Designing a minibinder against Legionella lumazine synthase

The target is 6,7-dimethyl-8-ribityllumazine synthase from Legionella, with the sequence: MQNTALTTEDTSRVSSFSVAIIVGVFNREITQALQEGTITQLKNRGICEEDIMILEVPGAVEIPLVAQRLAASGKAEVIIALGSVIRGDTSHYDLVCNIASQGCLQVSLNYSLPVIFGLLTTENEEQAWDRLGGKYGHKGIELANAAIQMHQLLSQPPCKV

The starting binder has the sequence: GKYDFTDEEYELIRAFKEEYGFSDEEYEFMLKQLAISKKKIEVDKEELVKNIYIVAYFWKMMQ

Co-folded model of the target and the binder:
């Protein structure tokens, strides 16, 4: 019997649950496309529009603070963090990416709540657009599917634990 | 070991590594992040399992 690995590929419909999207609006054209693809996939999978909450922040470094406040509120079952960091657009690319990723992961662990990390970190804008419906598909689809998978997985114990 | 886990906790994390095929790089990242979390809050076995899934999916999204 084939081992089922952790995956972001699933198109089945699910029962709706509360999802919060925190979107950094730095590089707004890119982050809006990322947000739209994410929301479209969530709806395609059965998440009701009224269960999706959207919060905008200036950029990626502000995401962890808002994620922590939202997690503490108990109003979301899953958080999806969206943003775009392009190496040429910031003098501290590595610092921004590290702050956002480490902060979001620690919020997720501290509150036992999935925070799906959807920060596009690329060398240039063309690479970002390649992940938004270009040659590499749409990242928002992967993020929405991961949100659903994490919600499902955290409701079951593993077989061998 | 390198991190402050009991033998039982290490065995649990290693079992997930084998079951899901985590690379050595992913396994090391997971150990580090789980150890940081353990220092901040009390973690029982059920919570450790949940945290393993959280880190594994987070890693996948960063790739």

No binding experiments were done, and every structure and effect described here is a computer prediction.

Will the mutation F58I let the binder engage the target more strongly? No, the prediction is less strongly. Phe58, on the binder's third helix, lies against the target's Ser101, Cys104, Leu105 and Phe117. Isoleucine only grazes Leu105, and the binder shifts, losing some contacts and forming others. A short, branched side chain probably cannot cover this mostly nonpolar patch as a ring does. The starting binder remains the working design.

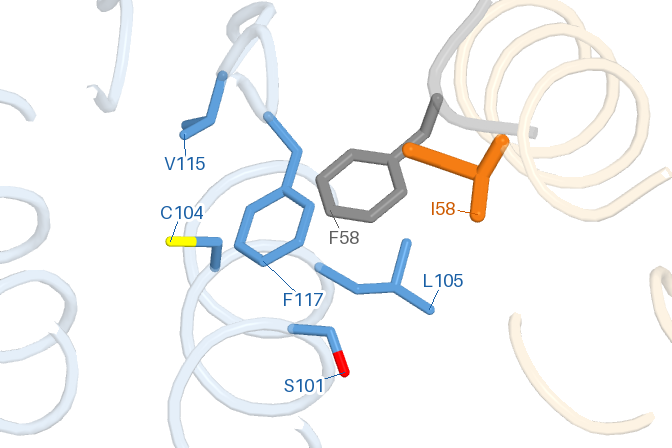
F58I beside target Ser101, Cys104, Leu105 and Phe117, with the old side chain in gray, the new one in orange and the target's residues in blue. Only one of the repeated predictions is pictured each time, with dashes for its possible hydrogen bonds; the text follows the consensus of the predictions, so the two can differ.

Do Y57T and F58I together help or harm binding? They are predicted to harm it greatly. The binder's Tyr57 normally touches target Leu6, Gln149, Met150 and Leu153, and with both neighboring rings gone the binder can no longer be placed reliably. Since F58I alone costs less, removing the tyrosine appears to add to the damage. The pair is dropped.

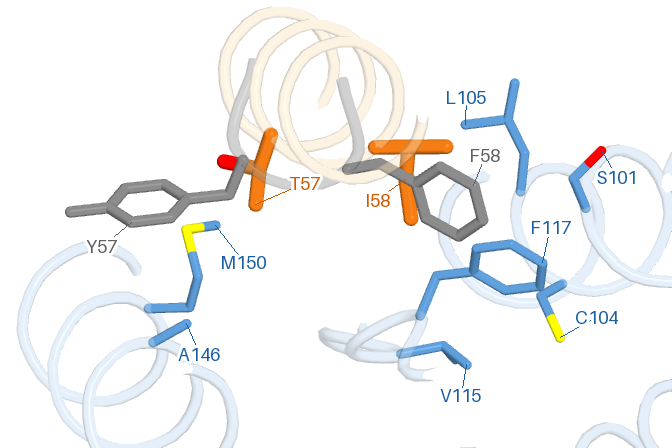
Y57T and F58I, with target Leu105, Phe117, Ala146 and Met150.

Is the F16Y design worth synthesizing for tighter binding? Probably not, as predicted binding looks unchanged. Either ring, on the binder's first helix, rests against Val161 at the end of the target chain. The added hydroxyl finds no hydrogen-bond partner on the target, so it seems to offer nothing new. Phe16 stays.

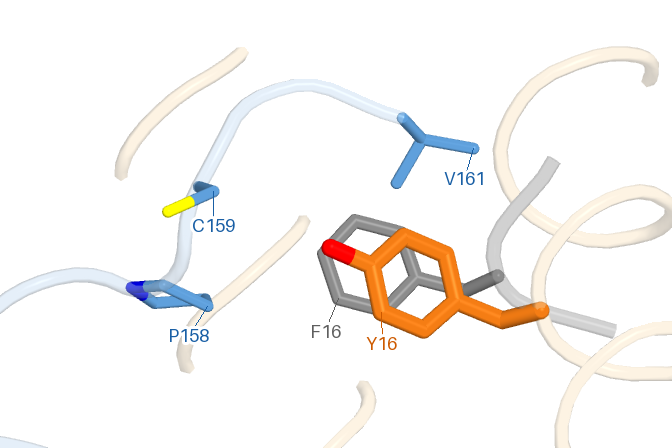
F16Y, with target Pro158, Cys159 and Val161.

Gain, loss or no change from F29L? A large predicted loss. Phe29, on the binder's second helix, touches target Leu105, but with leucine there the complex has no dependable modelled arrangement. That contact alone hardly explains so large an effect. The ring may also brace the binder's own helices, and it is retained.

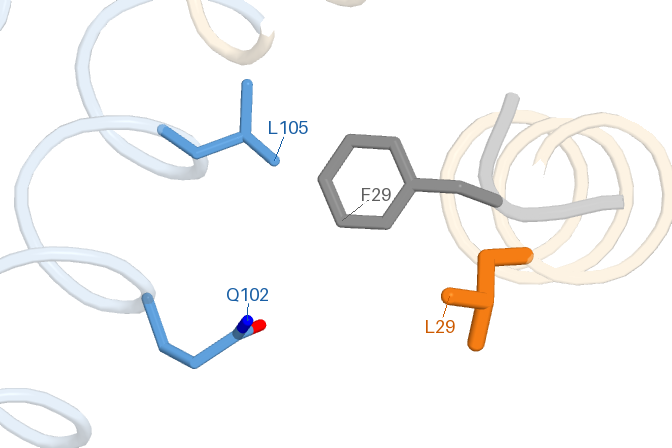
F29L, with target Gln102 and Leu105.

Will Q33N and E47T strengthen the binder's hold on the target? Yes, the hold is expected to be stronger. On the second helix, the shorter Asn33 does what glutamine did, touching target Leu105 and hydrogen bonding to Gln106. On the third, Thr47 gives up the glutamate's hydrogen bond to target Ser112 and is left only brushing it.

Meanwhile the binder's Asn51 gains hydrogen bonds to target Ser112 and the backbone of Leu109, and binder Ile36 meets target Gln106, though a few contacts elsewhere lapse. The shorter side chains may let the binder settle more closely, but neither mutation can be credited alone. Both enter the working design.

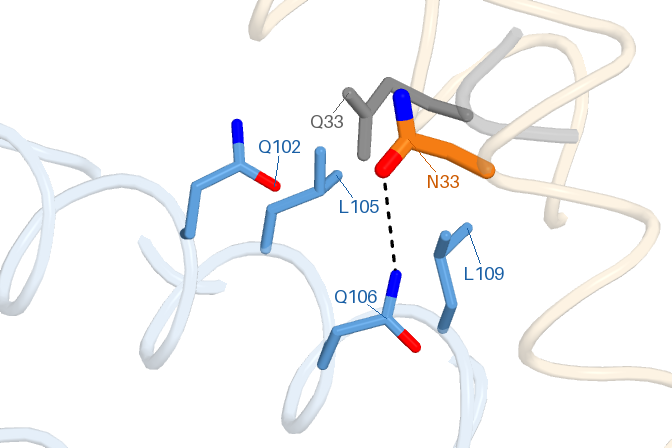
Q33N, with target Gln102, Leu105, Gln106 and Leu109.

Are N33Y and Y57W a help or a harm? A severe harm, by the prediction. The binder's Tyr33 still touches target Leu105 but loses the hydrogen bond to Gln106. In the working design, binder Tyr57 lies against target Ile116 and Met150 and hydrogen bonds to the backbone of Phe117. Tryptophan keeps Met150 but otherwise turns to target Leu6, Thr7, Thr8, Ala146 and Gln149. The wider contact apparently fails to repay the lost hydrogen bonds, although the two mutations' shares cannot be separated. Neither is kept.

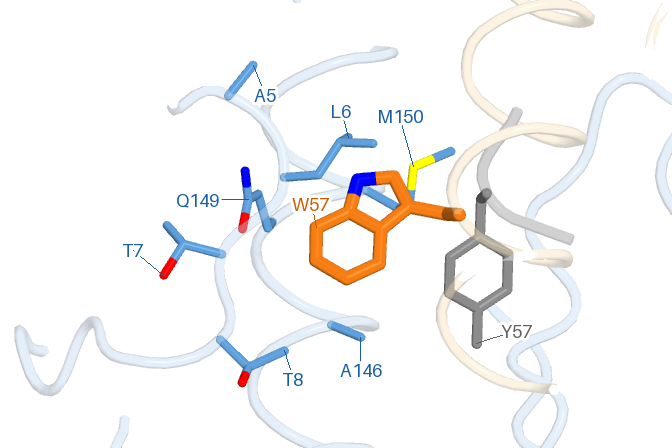
Y57W, with target Leu6, Thr7, Thr8, Ala146, Gln149 and Met150.

Would I54Y be worth making to get tighter binding? No, it is predicted to bind far worse. Ile54, midway along the binder's third helix, fits among target Ser108, Leu109, Ser112 and Leu154. Tyrosine leaves Ser108, reaches Met150 and hydrogen bonds to the backbone of Ser112, but the binder's Asn51 loses its hydrogen bonds to the target. The ring is probably too bulky here and disturbs its neighbors, so Ile54 stays.

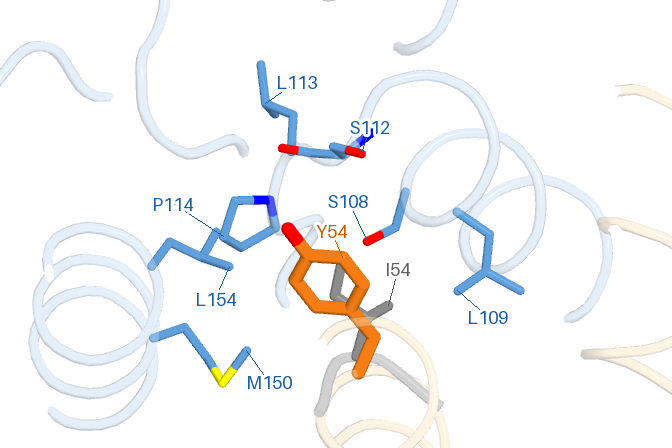
I54Y, with target Ser108, Leu109, Ser112, Met150 and Leu154.

Do F16L and Y53E bring a gain, a loss or no change? A loss in predicted binding. The binder's Leu16 still touches target Val161, and its Glu53, on the third helix, still touches target Leu153, so the contacts do not explain the result. Trading a ring for a charge beside a leucine could be unfavorable, as could shrinking residue 16. Both mutations are discarded.

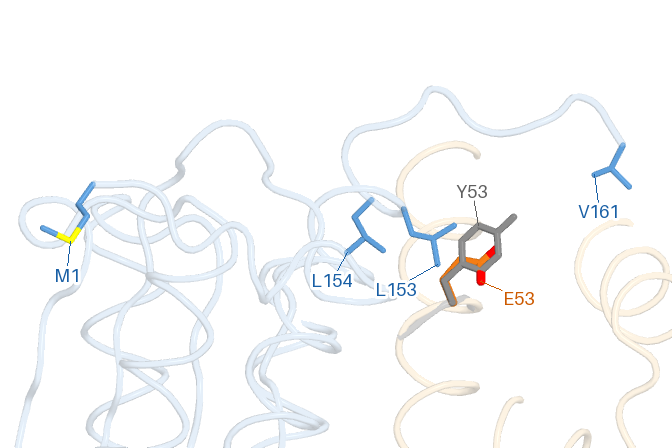
Y53E, with target Leu153, Leu154 and Val161.

Will S37D and F58M make the binder engage more strongly? No, much less strongly in the modelled complex. On the binder's second helix, Asp37 stays against target Leu109 but loses the serine's hydrogen bond to Asn110. Binder Met58 keeps target Cys104, Leu105 and Phe117 but no longer reaches Val115, and the binder's Asn33 and Ile36 let go of target Gln106. A charge beside a leucine, or a flexible chain in place of a flat ring, could each be responsible. The working design is unchanged.

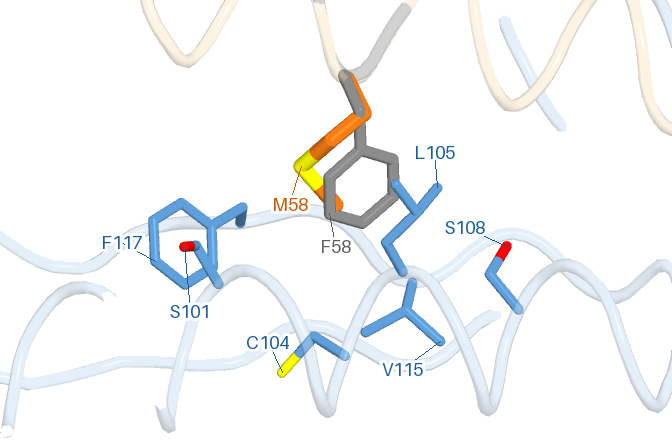
F58M, with target Cys104, Leu105, Val115 and Phe117.

Does K60I help or harm the binder? Neither, really, as far as the prediction goes. Lys60, near the end of the binder's third helix, has no lasting contact with the target, whereas isoleucine reaches target Leu6. However, binder Tyr57 loses its contact with target Ile116 and its hydrogen bond to the Phe117 backbone. The gains and losses may simply cancel, and Lys60 stays.

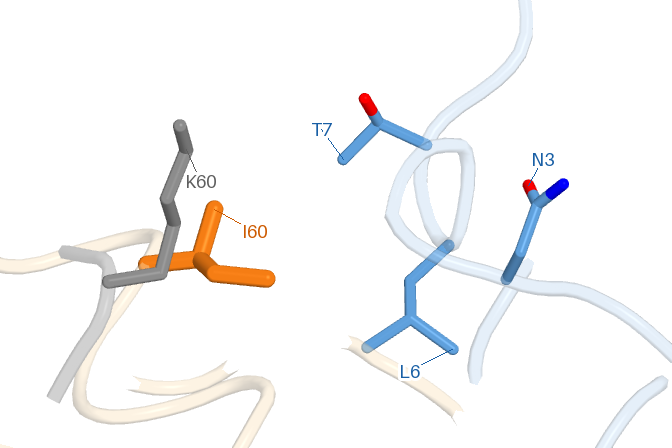
K60I, with target Asn3, Leu6 and Thr7.

Is the F58W design worth synthesizing if tighter binding is the goal? Yes, likely, since predicted binding improves. Like the phenylalanine, the binder's Trp58 contacts target Cys104, Leu105 and Phe117, and here it reaches Ser101 in place of Val115. Binder Met61 also meets target Phe117, and binder Ile54 meets target Leu113. The broader ring probably covers this patch between helix and strand more fully, which fits the poorer showing of the designs with isoleucine or methionine. Trp58 joins the working design.

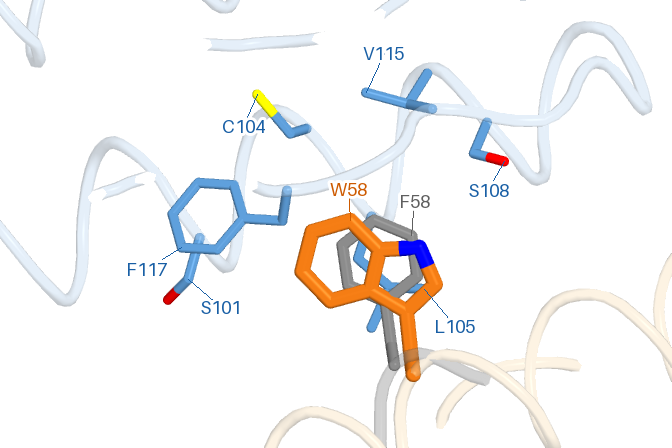
F58W, with target Ser101, Cys104, Leu105, Val115 and Phe117.

Is W58V a gain, a loss or no change? A large computed loss. Of the tryptophan's partners on the target, valine keeps only Leu105, and the neighboring binder Tyr57 loses its hydrogen bond to the target's Phe117 backbone. As with isoleucine, a small branched side chain seems to leave the patch uncovered, so being hydrophobic is not enough. Trp58 is retained.

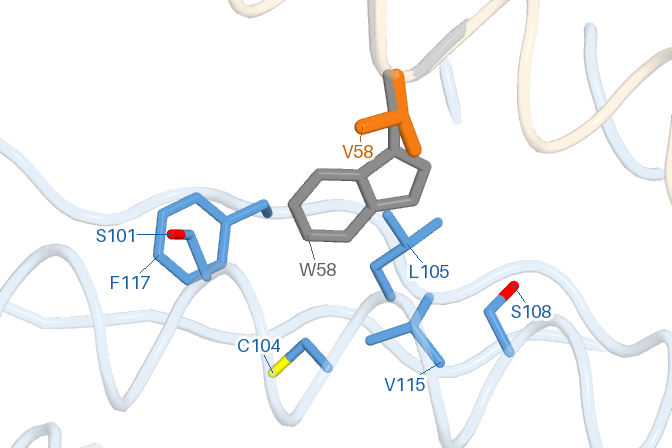
W58V, with target Ser101, Cys104, Leu105 and Phe117.

Will I54V let the binder grip the target more firmly? No, a weaker grip is predicted. Valine, one carbon smaller, keeps target Ser108 and Leu109 but falls short of Ser112, Leu113 and Leu154. Some binder contacts with the target's tail, at Pro158 and Val161, also disappear. Together with the tyrosine result, this suggests a site with a narrow size preference, and Ile54 stays.

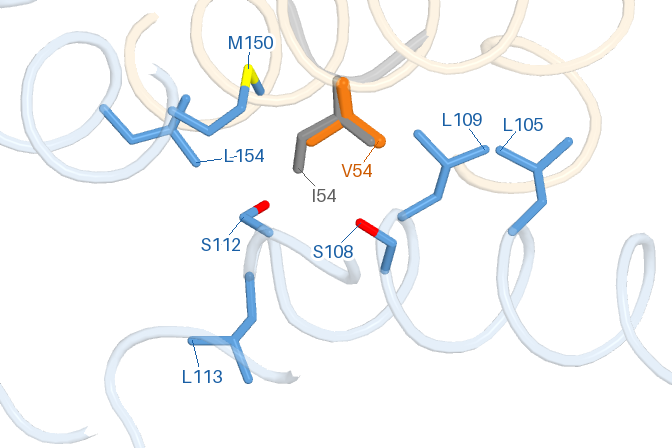
I54V, with target Ser108, Leu109, Ser112, Leu113 and Leu154.

Is binding helped or harmed by K50G? Harmed, according to the prediction. Lys50, on the binder's third helix, lies along target Ser112 and Leu154, which glycine scarcely reaches. Lysine's long carbon chain can serve as a packing surface, and glycine also tends to destabilize helices, so either effect may contribute. The lysine is kept.

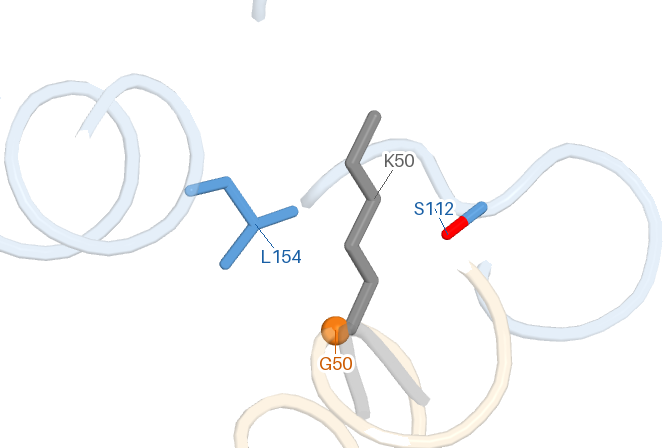
K50G, with target Ser112 and Leu154.

Does S37Y merit synthesis as a route to tighter binding? Probably not, because computed binding is about the same. The binder's Ser37 touches target Leu109 and hydrogen bonds to its backbone and to Asn110. Tyrosine gives up those bonds and instead spreads across target Gln106, Leu109 and Asn110. The extra packing seems to make up for the polar contacts without surpassing them, and Ser37 remains.

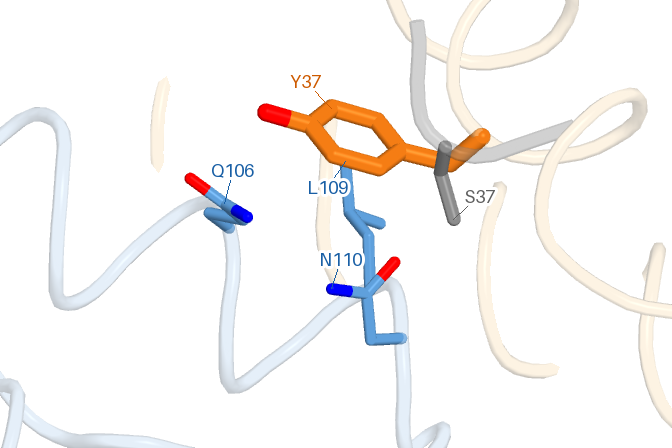
S37Y, with target Gln106, Leu109 and Asn110.

Gain, loss or no change from V55A? A predicted gain. Val55, on the binder's third helix, presses against target Leu109, while alanine makes only slight contact. Elsewhere, binder Glu19 forms a salt bridge with target Lys160, binder Tyr53 hydrogen bonds to the backbone of target Pro158, and binder Phe29 returns to target Leu105, although binder Phe16 leaves target Val161. Alanine suits helices better than valine, and its small size may let the surfaces settle together. Ala55 enters the working design.

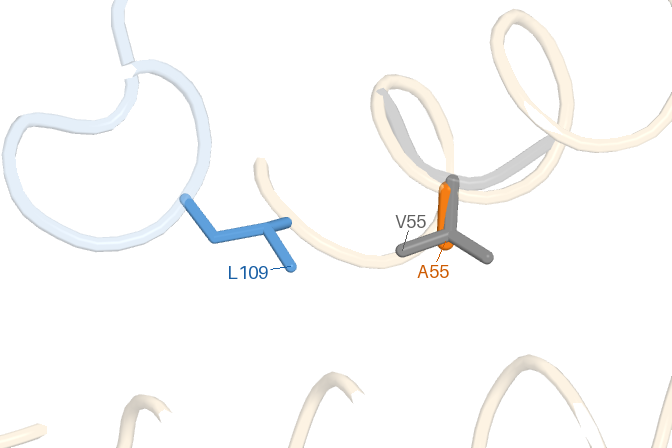
V55A, with target Leu109.

Will L12Y let the binder engage the target more strongly? No, it is expected to engage less strongly. Both side chains, on the binder's first helix, touch target Val161. With tyrosine, however, binder Lys45 loses its hydrogen bond to the Val161 backbone, binder Val49 leaves target Cys159, and binder Asn33 leaves target Leu105. The larger ring may nudge the target's tail out of place, so Leu12 stays.

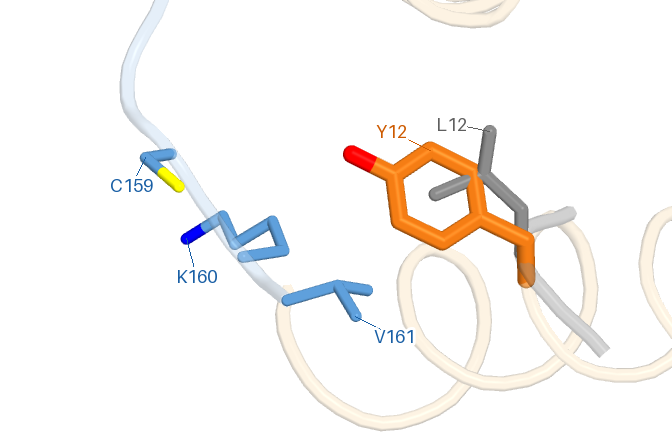
L12Y, with target Cys159, Lys160 and Val161.

Does A15V help or harm binding? The prediction says neither, really. Alanine and valine at this position on the binder's first helix both touch target Val161, and the added bulk finds no new partner. Ala15 is kept.

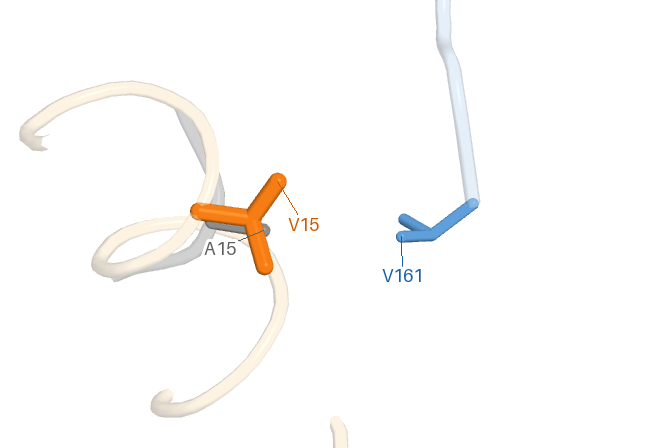
A15V, with target Val161.

The best design overall carries Q33N, E47T, V55A and F58W. It is predicted to bind far better than the starting binder, and its interface is modelled with confidence. Its sequence is: GKYDFTDEEYELIRAFKEEYGFSDEEYEFMLKNLAISKKKIEVDKETLVKNIYIAAYWWKMMQ

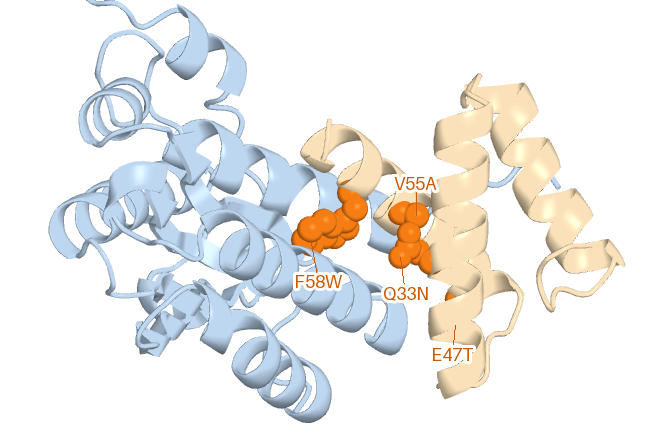
The whole final complex, with the target in pale blue, the binder in pale orange and the side chains that differ from the start as orange spheres.

The predictions favor a binder whose third helix carries the core of the interface. Binder position 58 wants a large aromatic ring, with tryptophan the best of those tried, over target Cys104, Leu105 and Phe117. Position 54 wants isoleucine among target Ser108, Leu109, Ser112 and Leu154. Tyrosine at 57 bridges target Ile116, Met150 and the Phe117 backbone, though it was only ever replaced alongside other mutations. Lysine is preferred to glycine at 50, and alanine to valine at 55.

Around that core, the predictions favor binder Phe29 beside target Leu105, and Asn33 paired with Thr47, a combination in which binder Asn51 hydrogen bonds to target Leu109 and Ser112. Binder position 37 accepts serine or tyrosine. Near the target's tail, extra bulk at binder positions 15 and 16 brings no predicted benefit, and leucine is preferred to tyrosine at 12. The changes to avoid are small branched side chains at 58, a larger or smaller residue at 54, leucine at 29 and glycine at 50.